# Mutating a minibinder against an Lrp/AsnC family regulator

The target was a bacterial Lrp/AsnC family transcriptional regulator.

Target sequence: MYKLDNTNREILSILQNDGSITNADLARKVGLAPASTLERVRKLENSGIISGYAALVNHEKVGVPILAIVEITMSDHSAASIKAFQDAVQEIPEILECYHVAGEKDFILKIVAKDIPDYERLAVAEIAVIPNLGRVSTMFVLSTKKQRTSIPL

Starting binder sequence: SDEAAKEFRKFLEGYRKQFEKILEYLEEVPAEEKANALDRAIGFFSFAVLELKIELKRLKGASDELARLVYKLADEYAEKFAAAYEKAAEEEKQ

Modelled complex:
Amino acid sequence: MYKLDNTNREILSILQNDGSITNADLARKVGLAPASTLERVRKLENSGIISGYAALVNHEKVGVPILAIVEITMSDHSAASIKAFQDAVQEIPEILECYHVAGEKDFILKIVAKDIPDYERLAVAEIAVIPNLGRVSTMFVLSTKKQRTSIPL
Amino acid sequence: SDEAAKEFRKFLEGYRKQFEKILEYLEEVPAEEKANALDRAIGFFSFAVLELKIELKRLKGASDELARLVYKLADEYAEKFAAAYEKAAEEEKQ
């Protein structure tokens, strides 16, 4: 486990909540000179502890309000079938997350769509055609009660 | 087979539970959002019924009993979603 000092923990905490903060403001908040702060941020980026920066988008306000959690069971659990499924998922931009899970199901997906007919097209034309797919079970998300991206440190 | 029929009943019951949760949710949605929520719920219901019918046709040895269960579920919830729509329309007039 990589060990972080308290200053780097504070930098990560601030950046996870405001990635657009200027280096000057970040330095003020952590009590360091701007040059020292920049050096620390660069090391966190280069080490991969900071994996990237991205805007958080409200999917309901950009015309893709449908959110579904999808459980997948494969009919064939060979390594080739698992890899083919994973590769197919990479080509479908509406699939935001895909987890290969331990348990009765094989994959858990998070999917967005413009409306229910759009979701039906995706499910039938893009997902159901993936080889060796067993059962696809859709759970539509009624509302999102918590959506936290920051990891507590 | 009996195993396939058991799995299908579980699949069907899963959708029944989702329909009940959606109907409960519709009771709590603010009036201003209710029309959109109803449109989405009816769309999901239609998709779920279609998916159940497709999976029923894929079953080897699918029985008239399983088909009857799917159509009974579809009829039951078509009535419940229609009632929710009428209730929302009445509340809008007030």

All structures and binding effects described here were inferred by computation, and none was observed in an experiment.

## Position 44 on the binder's second helix

In round 1, the F44M variant was predicted to gain a great deal of strength over the starting design, and it became the template for further mutations. Phenylalanine had rested against target F140, whereas methionine reached both F140 and I116. Its flexible, nonpolar side chain may have fitted better between them. Elsewhere, binder E51 settled against target S137 and T138, and binder E55 against R135, while binder Q18 and I22 lost touch with target M139 and L142, respectively.

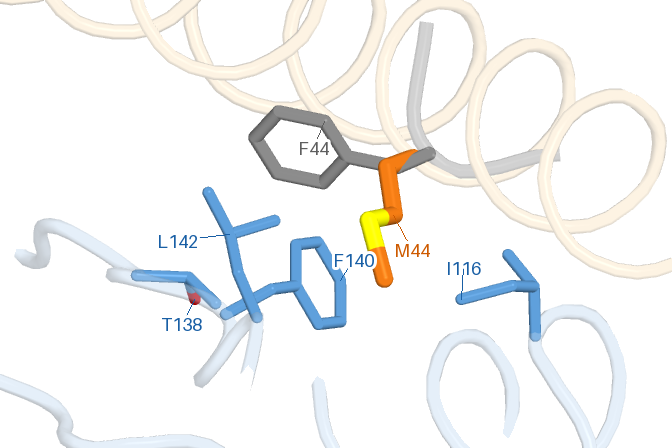
F44M, with the old side chain in gray, the new one in orange, and target I116, T138, F140 and L142 in blue. Dashes in these pictures mark polar contacts in a single prediction; only those that persist from model to model count as bonds in the text.

## The first helix and a binder loop

With Y25H included in round 2, the binder was expected to track the template closely, and the mutation was not kept. On helix 1, tyrosine had leaned on target L142 and hydrogen-bonded to its backbone. Histidine kept the contact without the bond, which suggested that the bond contributed little.

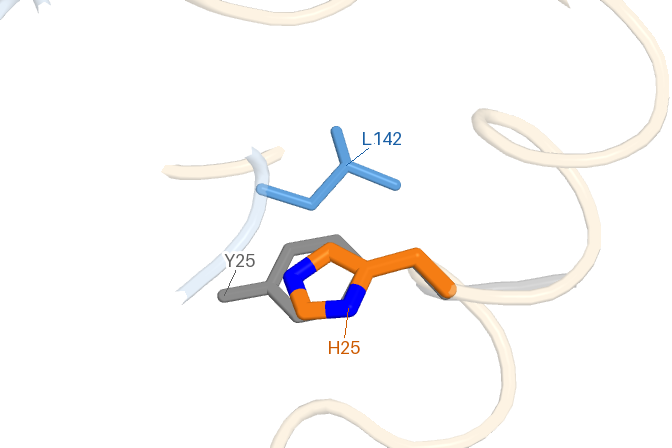
Y25H beside target L142.

Round 3 tried A62P; modelled binding held steady, and the template stood. Neither residue made a lasting target contact from this loop. Binder F11 left target S137, and binder E55 lost its contact and backbone hydrogen bond with target V136, at no apparent cost.

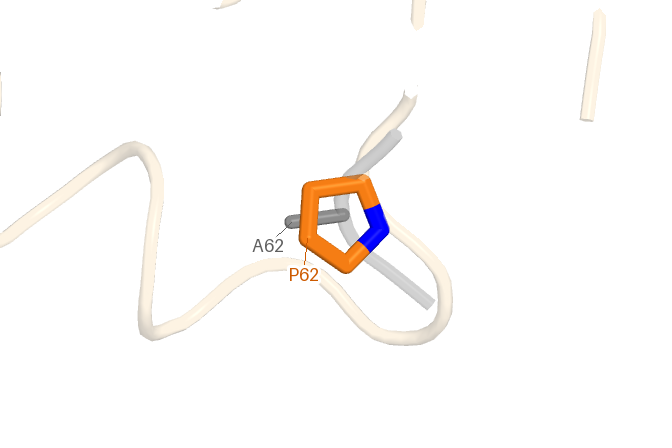
A62P, with no target residue near enough to be drawn.

The predicted outcome of Y15K in round 4 was a more stable complex, so it joined F44M in the template. On helix 1, tyrosine had only grazed target V136, S137 and T138, and lysine grazed the last two. Binder E55 lost its hold on V136, and binder R58 came near the like-charged target R135. These changes did not explain the gain.

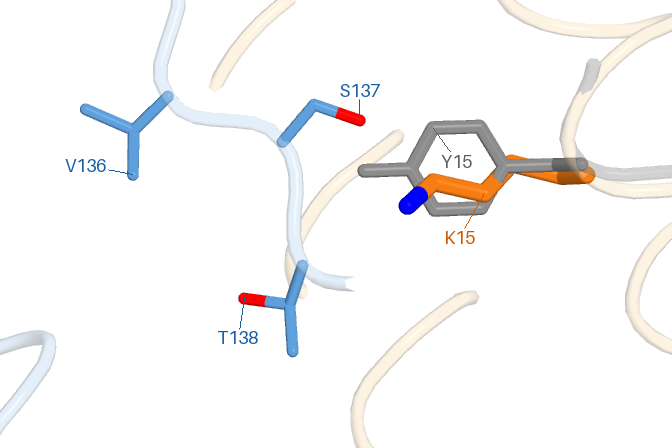
Y15K near target V136, S137 and T138.

## Helix 2 opposite the target's helix

Against the template, F47L in round 5 was predicted to leave a poorer binder, and it was dropped. The phenylalanine ring had spanned target Y119, E120 and A123 on a helix and T138 and F140 on a strand. Leucine kept the others but fell short of A123. Although also hydrophobic, it probably filled this broad site less completely.

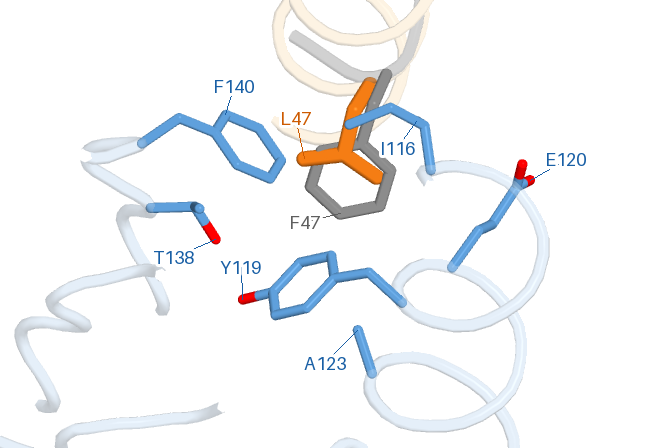
F47L among target I116, Y119, E120, A123, T138 and F140.

After G43E in round 6, the modelled binder held the target about as tightly as the template did, so glycine stayed. It had scarcely reached target I116, while glutamate lay against that residue. Binder E55 gained hydrogen bonds to target R135 and V136, but binder R40 left target P65. The added contacts brought no net benefit.

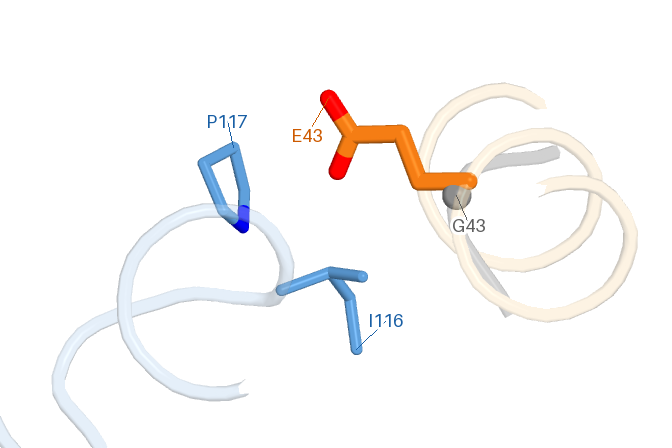
G43E next to target I116 and P117.

In round 7, the M44Y variant was computed to keep the strength of the template, and it was not adopted. Tyrosine retained methionine's contacts with target I116 and F140 and extended to L142, while binder E55 again bonded to R135 and V136. An aromatic ring was evidently tolerated here, so the gain in round 1 could not simply be put down to removing one.

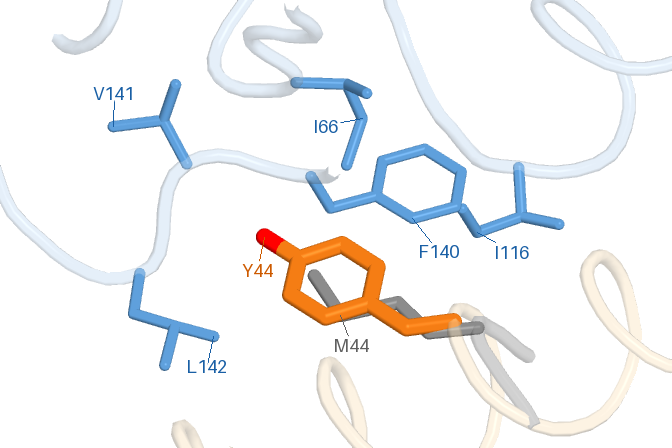
M44Y with target I66, I116, F140, V141 and L142.

With M44L included in round 8, the binder was expected to underperform the template, and methionine remained. Leucine still touched target I116 and F140, so merely reaching both was insufficient. Its shorter, branched shape may have fitted less well than methionine or tyrosine. Binder R40 also lost target P65, although that had happened in round 6 without a net penalty.

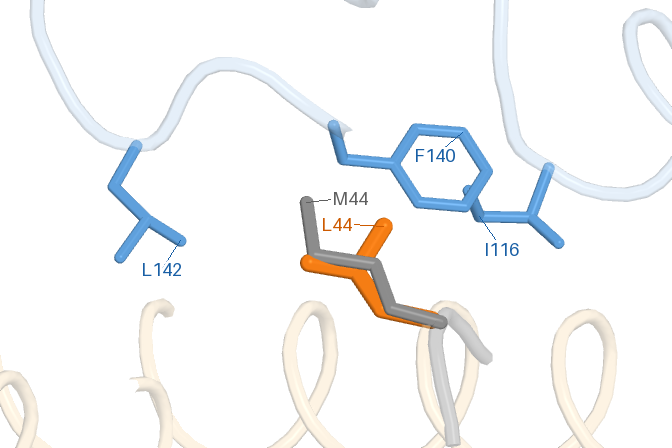
M44L with target I116, F140 and L142.

## Position 51 and the target's strand

Round 9 tried E51S; predicted binding dropped sharply, and the mutation was rejected. On helix 2, glutamate had lain along target S137 and T138, hydrogen-bonding to both the backbone and the side chain of T138. Serine made no persistent contact, and binder R58 also left target G134. Serine can form hydrogen bonds, but it was probably too short to reach these partners.

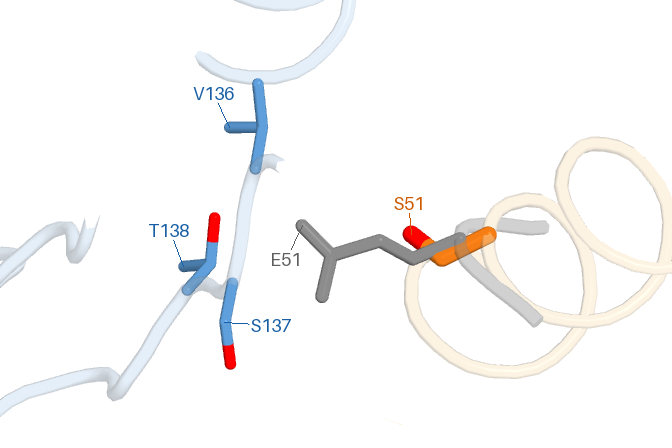
E51S opposite target V136, S137 and T138.

The computed outcome of E51L in round 10 was a strongly destabilized complex, and E51 was retained. The variant could not be placed reliably on the target, so its contacts were unknown. Leucine offers more bulk than serine, but its side chain cannot form glutamate's hydrogen bonds. Together, the two rounds suggested that this position needed both reach and a polar tip.

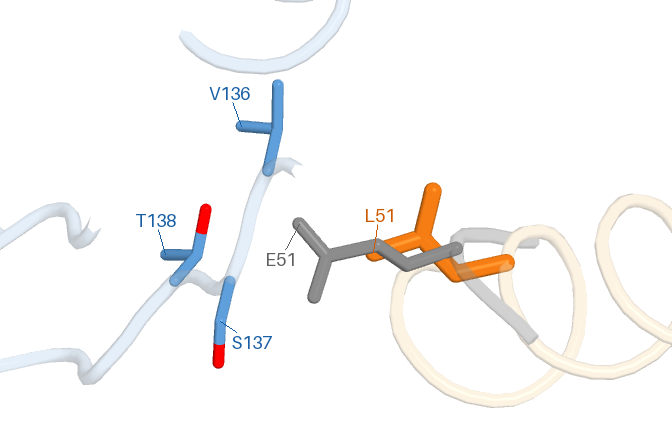
E51L opposite target V136, S137 and T138.

## Helix 2 around the target's F140

Against the template, F47Y in round 11 was predicted to leave binding essentially unchanged, and it was not carried forward. Tyrosine covered the same target residues as phenylalanine: Y119, E120, A123, T138 and F140. Unlike leucine, it preserved the reach to A123. The ring seemed to be what mattered, with the hydroxyl adding no evident advantage.

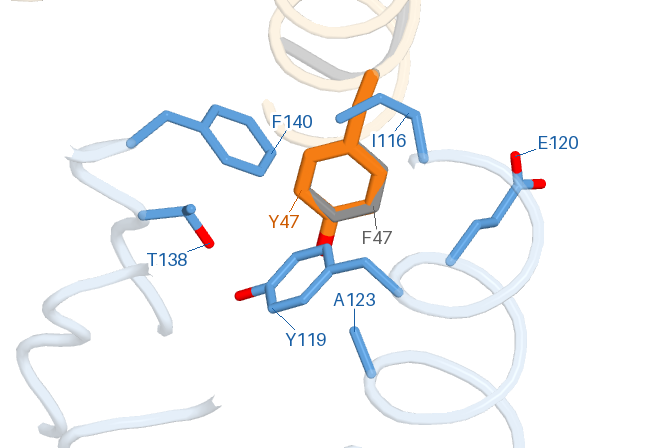
F47Y among target I116, Y119, E120, A123, T138 and F140.

After A48L in round 12, the binder was predicted to hold the target more tightly than the template did. Alanine had made no stable contact, whereas leucine reached target F140, which binder M44 and F47 already touched. Covering more of that nonpolar ring was the likely source of the gain. The template now carried Y15K/F44M/A48L.

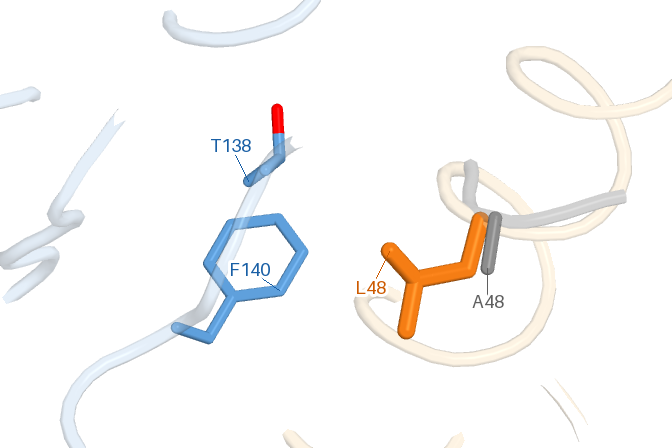
A48L next to target T138 and F140.

In round 13, the A41G variant kept the template's strength in the calculation, and it was set aside. Neither residue at this helix 2 position engaged the target consistently. Glycine generally makes a helix less stable, but no such cost showed in the predicted binding.

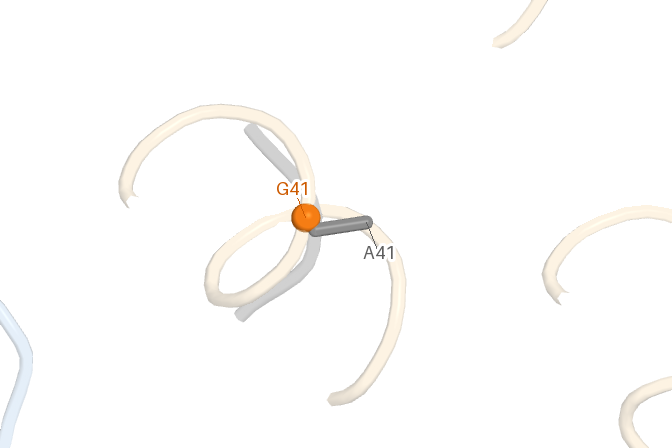
A41G, with no target residue close enough to be shown.

With F47L included in round 14, now alongside L48, the binder was expected to underperform the template, and phenylalanine stayed. As in round 5, leucine kept target Y119, E120, T138 and F140 but missed A123. The extra coverage of F140 next door apparently could not replace the ring.

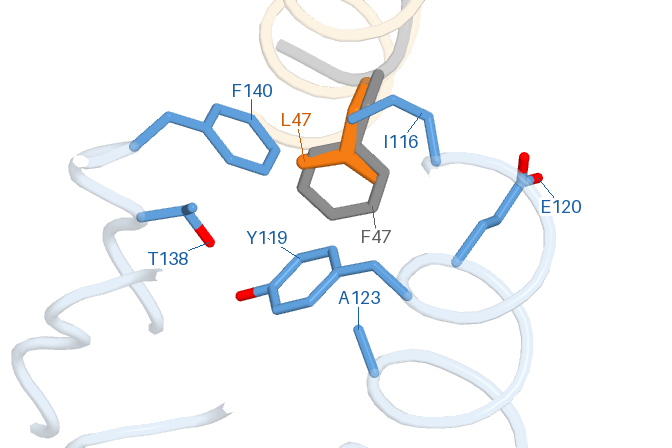
F47L with target I116, Y119, E120, A123, T138 and F140.

## The margins of the interface

Round 15 tried N36K; modelled binding held steady, and the template was unchanged. Neither asparagine nor lysine made a sustained target contact from this part of helix 2, so the added positive charge appeared to have no partner.

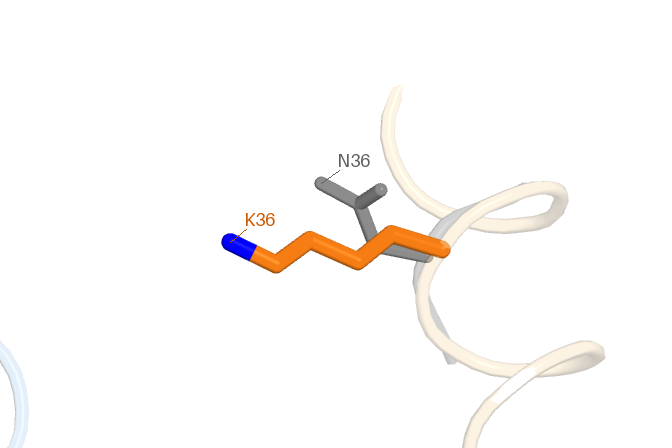
N36K, with no target residue within drawing range.

The predicted outcome of K21A in round 16 was a complex of about the same stability, and lysine was kept. Both residues only brushed target L142 from helix 1. The lysine's length and charge therefore seemed to contribute little to the interface.

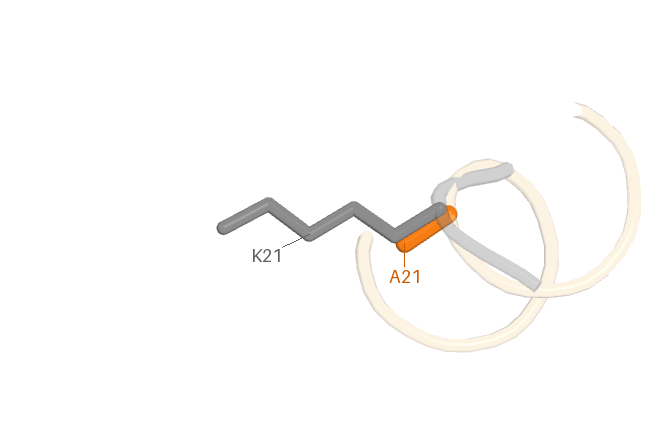
K21A, with no target residue near enough to appear.

Against the template, Y25H in round 17 was predicted to leave a comparable binder, and it was again passed over. This time histidine kept both the contact with target L142 and the hydrogen bond to its backbone. Since round 2 had given the same outcome without the bond, either ring seemed adequate here.

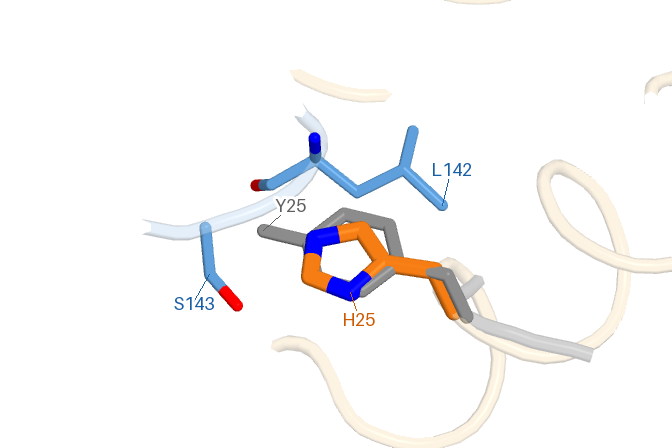
Y25H beside target L142 and S143.

After G43L in round 18, the modelled binder held the target more loosely than the template did, and the mutation was discarded. Leucine pressed against target I116, which glycine had hardly reached. A new hydrophobic contact might have looked helpful, and the contacts alone did not explain the loss. Glutamate had been tolerated on an earlier template, so leucine's branched shape, or the presence of L48, may have mattered more than size alone.

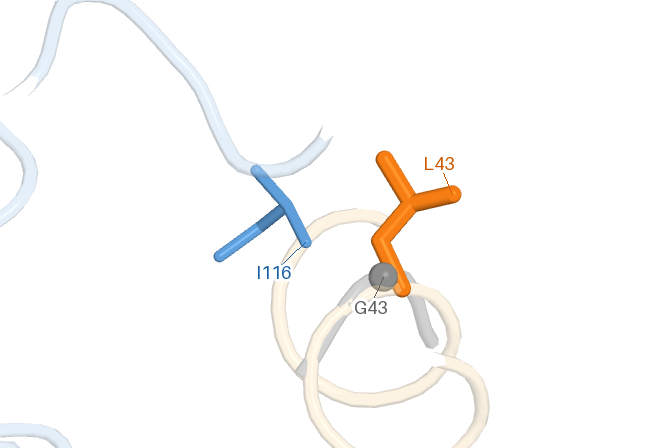
G43L against target I116.

## What the target asked of a binder

The best design was the template from round 12, Y15K/F44M/A48L. It was predicted to bind far better than the starting design, and its interface was modelled with confidence.

Final binder sequence: SDEAAKEFRKFLEGKRKQFEKILEYLEEVPAEEKANALDRAIGMFSFLVLELKIELKRLKGASDELARLVYKLADEYAEKFAAAYEKAAEEEKQ

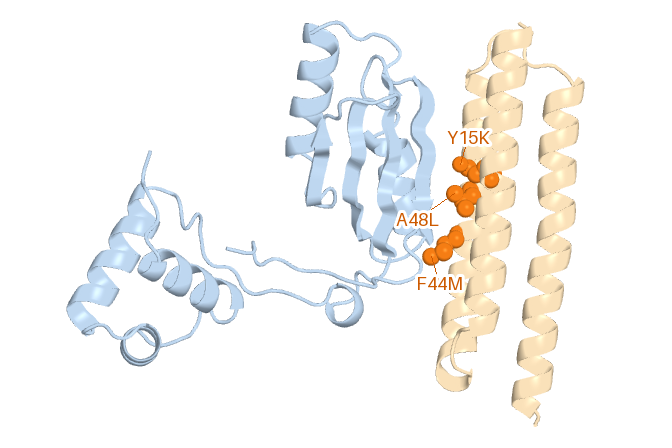
The final complex, with the target in pale blue, the binder in pale orange, and side chains that differ from the start as orange spheres.

The predictions favored an interface carried mainly by the binder's second helix, combining a hydrophobic cluster with a polar anchor. In the cluster, position 44 did best with methionine or tyrosine against target I116 and F140. Position 47 called for an aromatic ring, phenylalanine or tyrosine, spanning from target A123 to F140. Position 48 benefited from a leucine that reached F140. The anchor was binder E51, long and polar enough to hydrogen-bond to target T138, and it was the most sensitive position tested.

Around this core, the predictions preferred lysine to tyrosine at binder position 15, for unclear reasons, and accepted tyrosine or histidine at 25 against target L142. Binder Q18 bonded to the backbone of target T138, and binder E55 formed a salt bridge with target R135, but neither was mutated, so their importance remained untested. The substitutions tried at binder positions 21, 36, 41 and 62, which had little or no target contact, made no appreciable difference.

Above all, the predictions argued against replacing binder E51 with a short or nonpolar side chain. They also disfavored phenylalanine at 44 and leucine at 43, 44 and 47. Since leucine helped at 48, this target appeared to reward hydrophobic side chains only where their shape suited the site.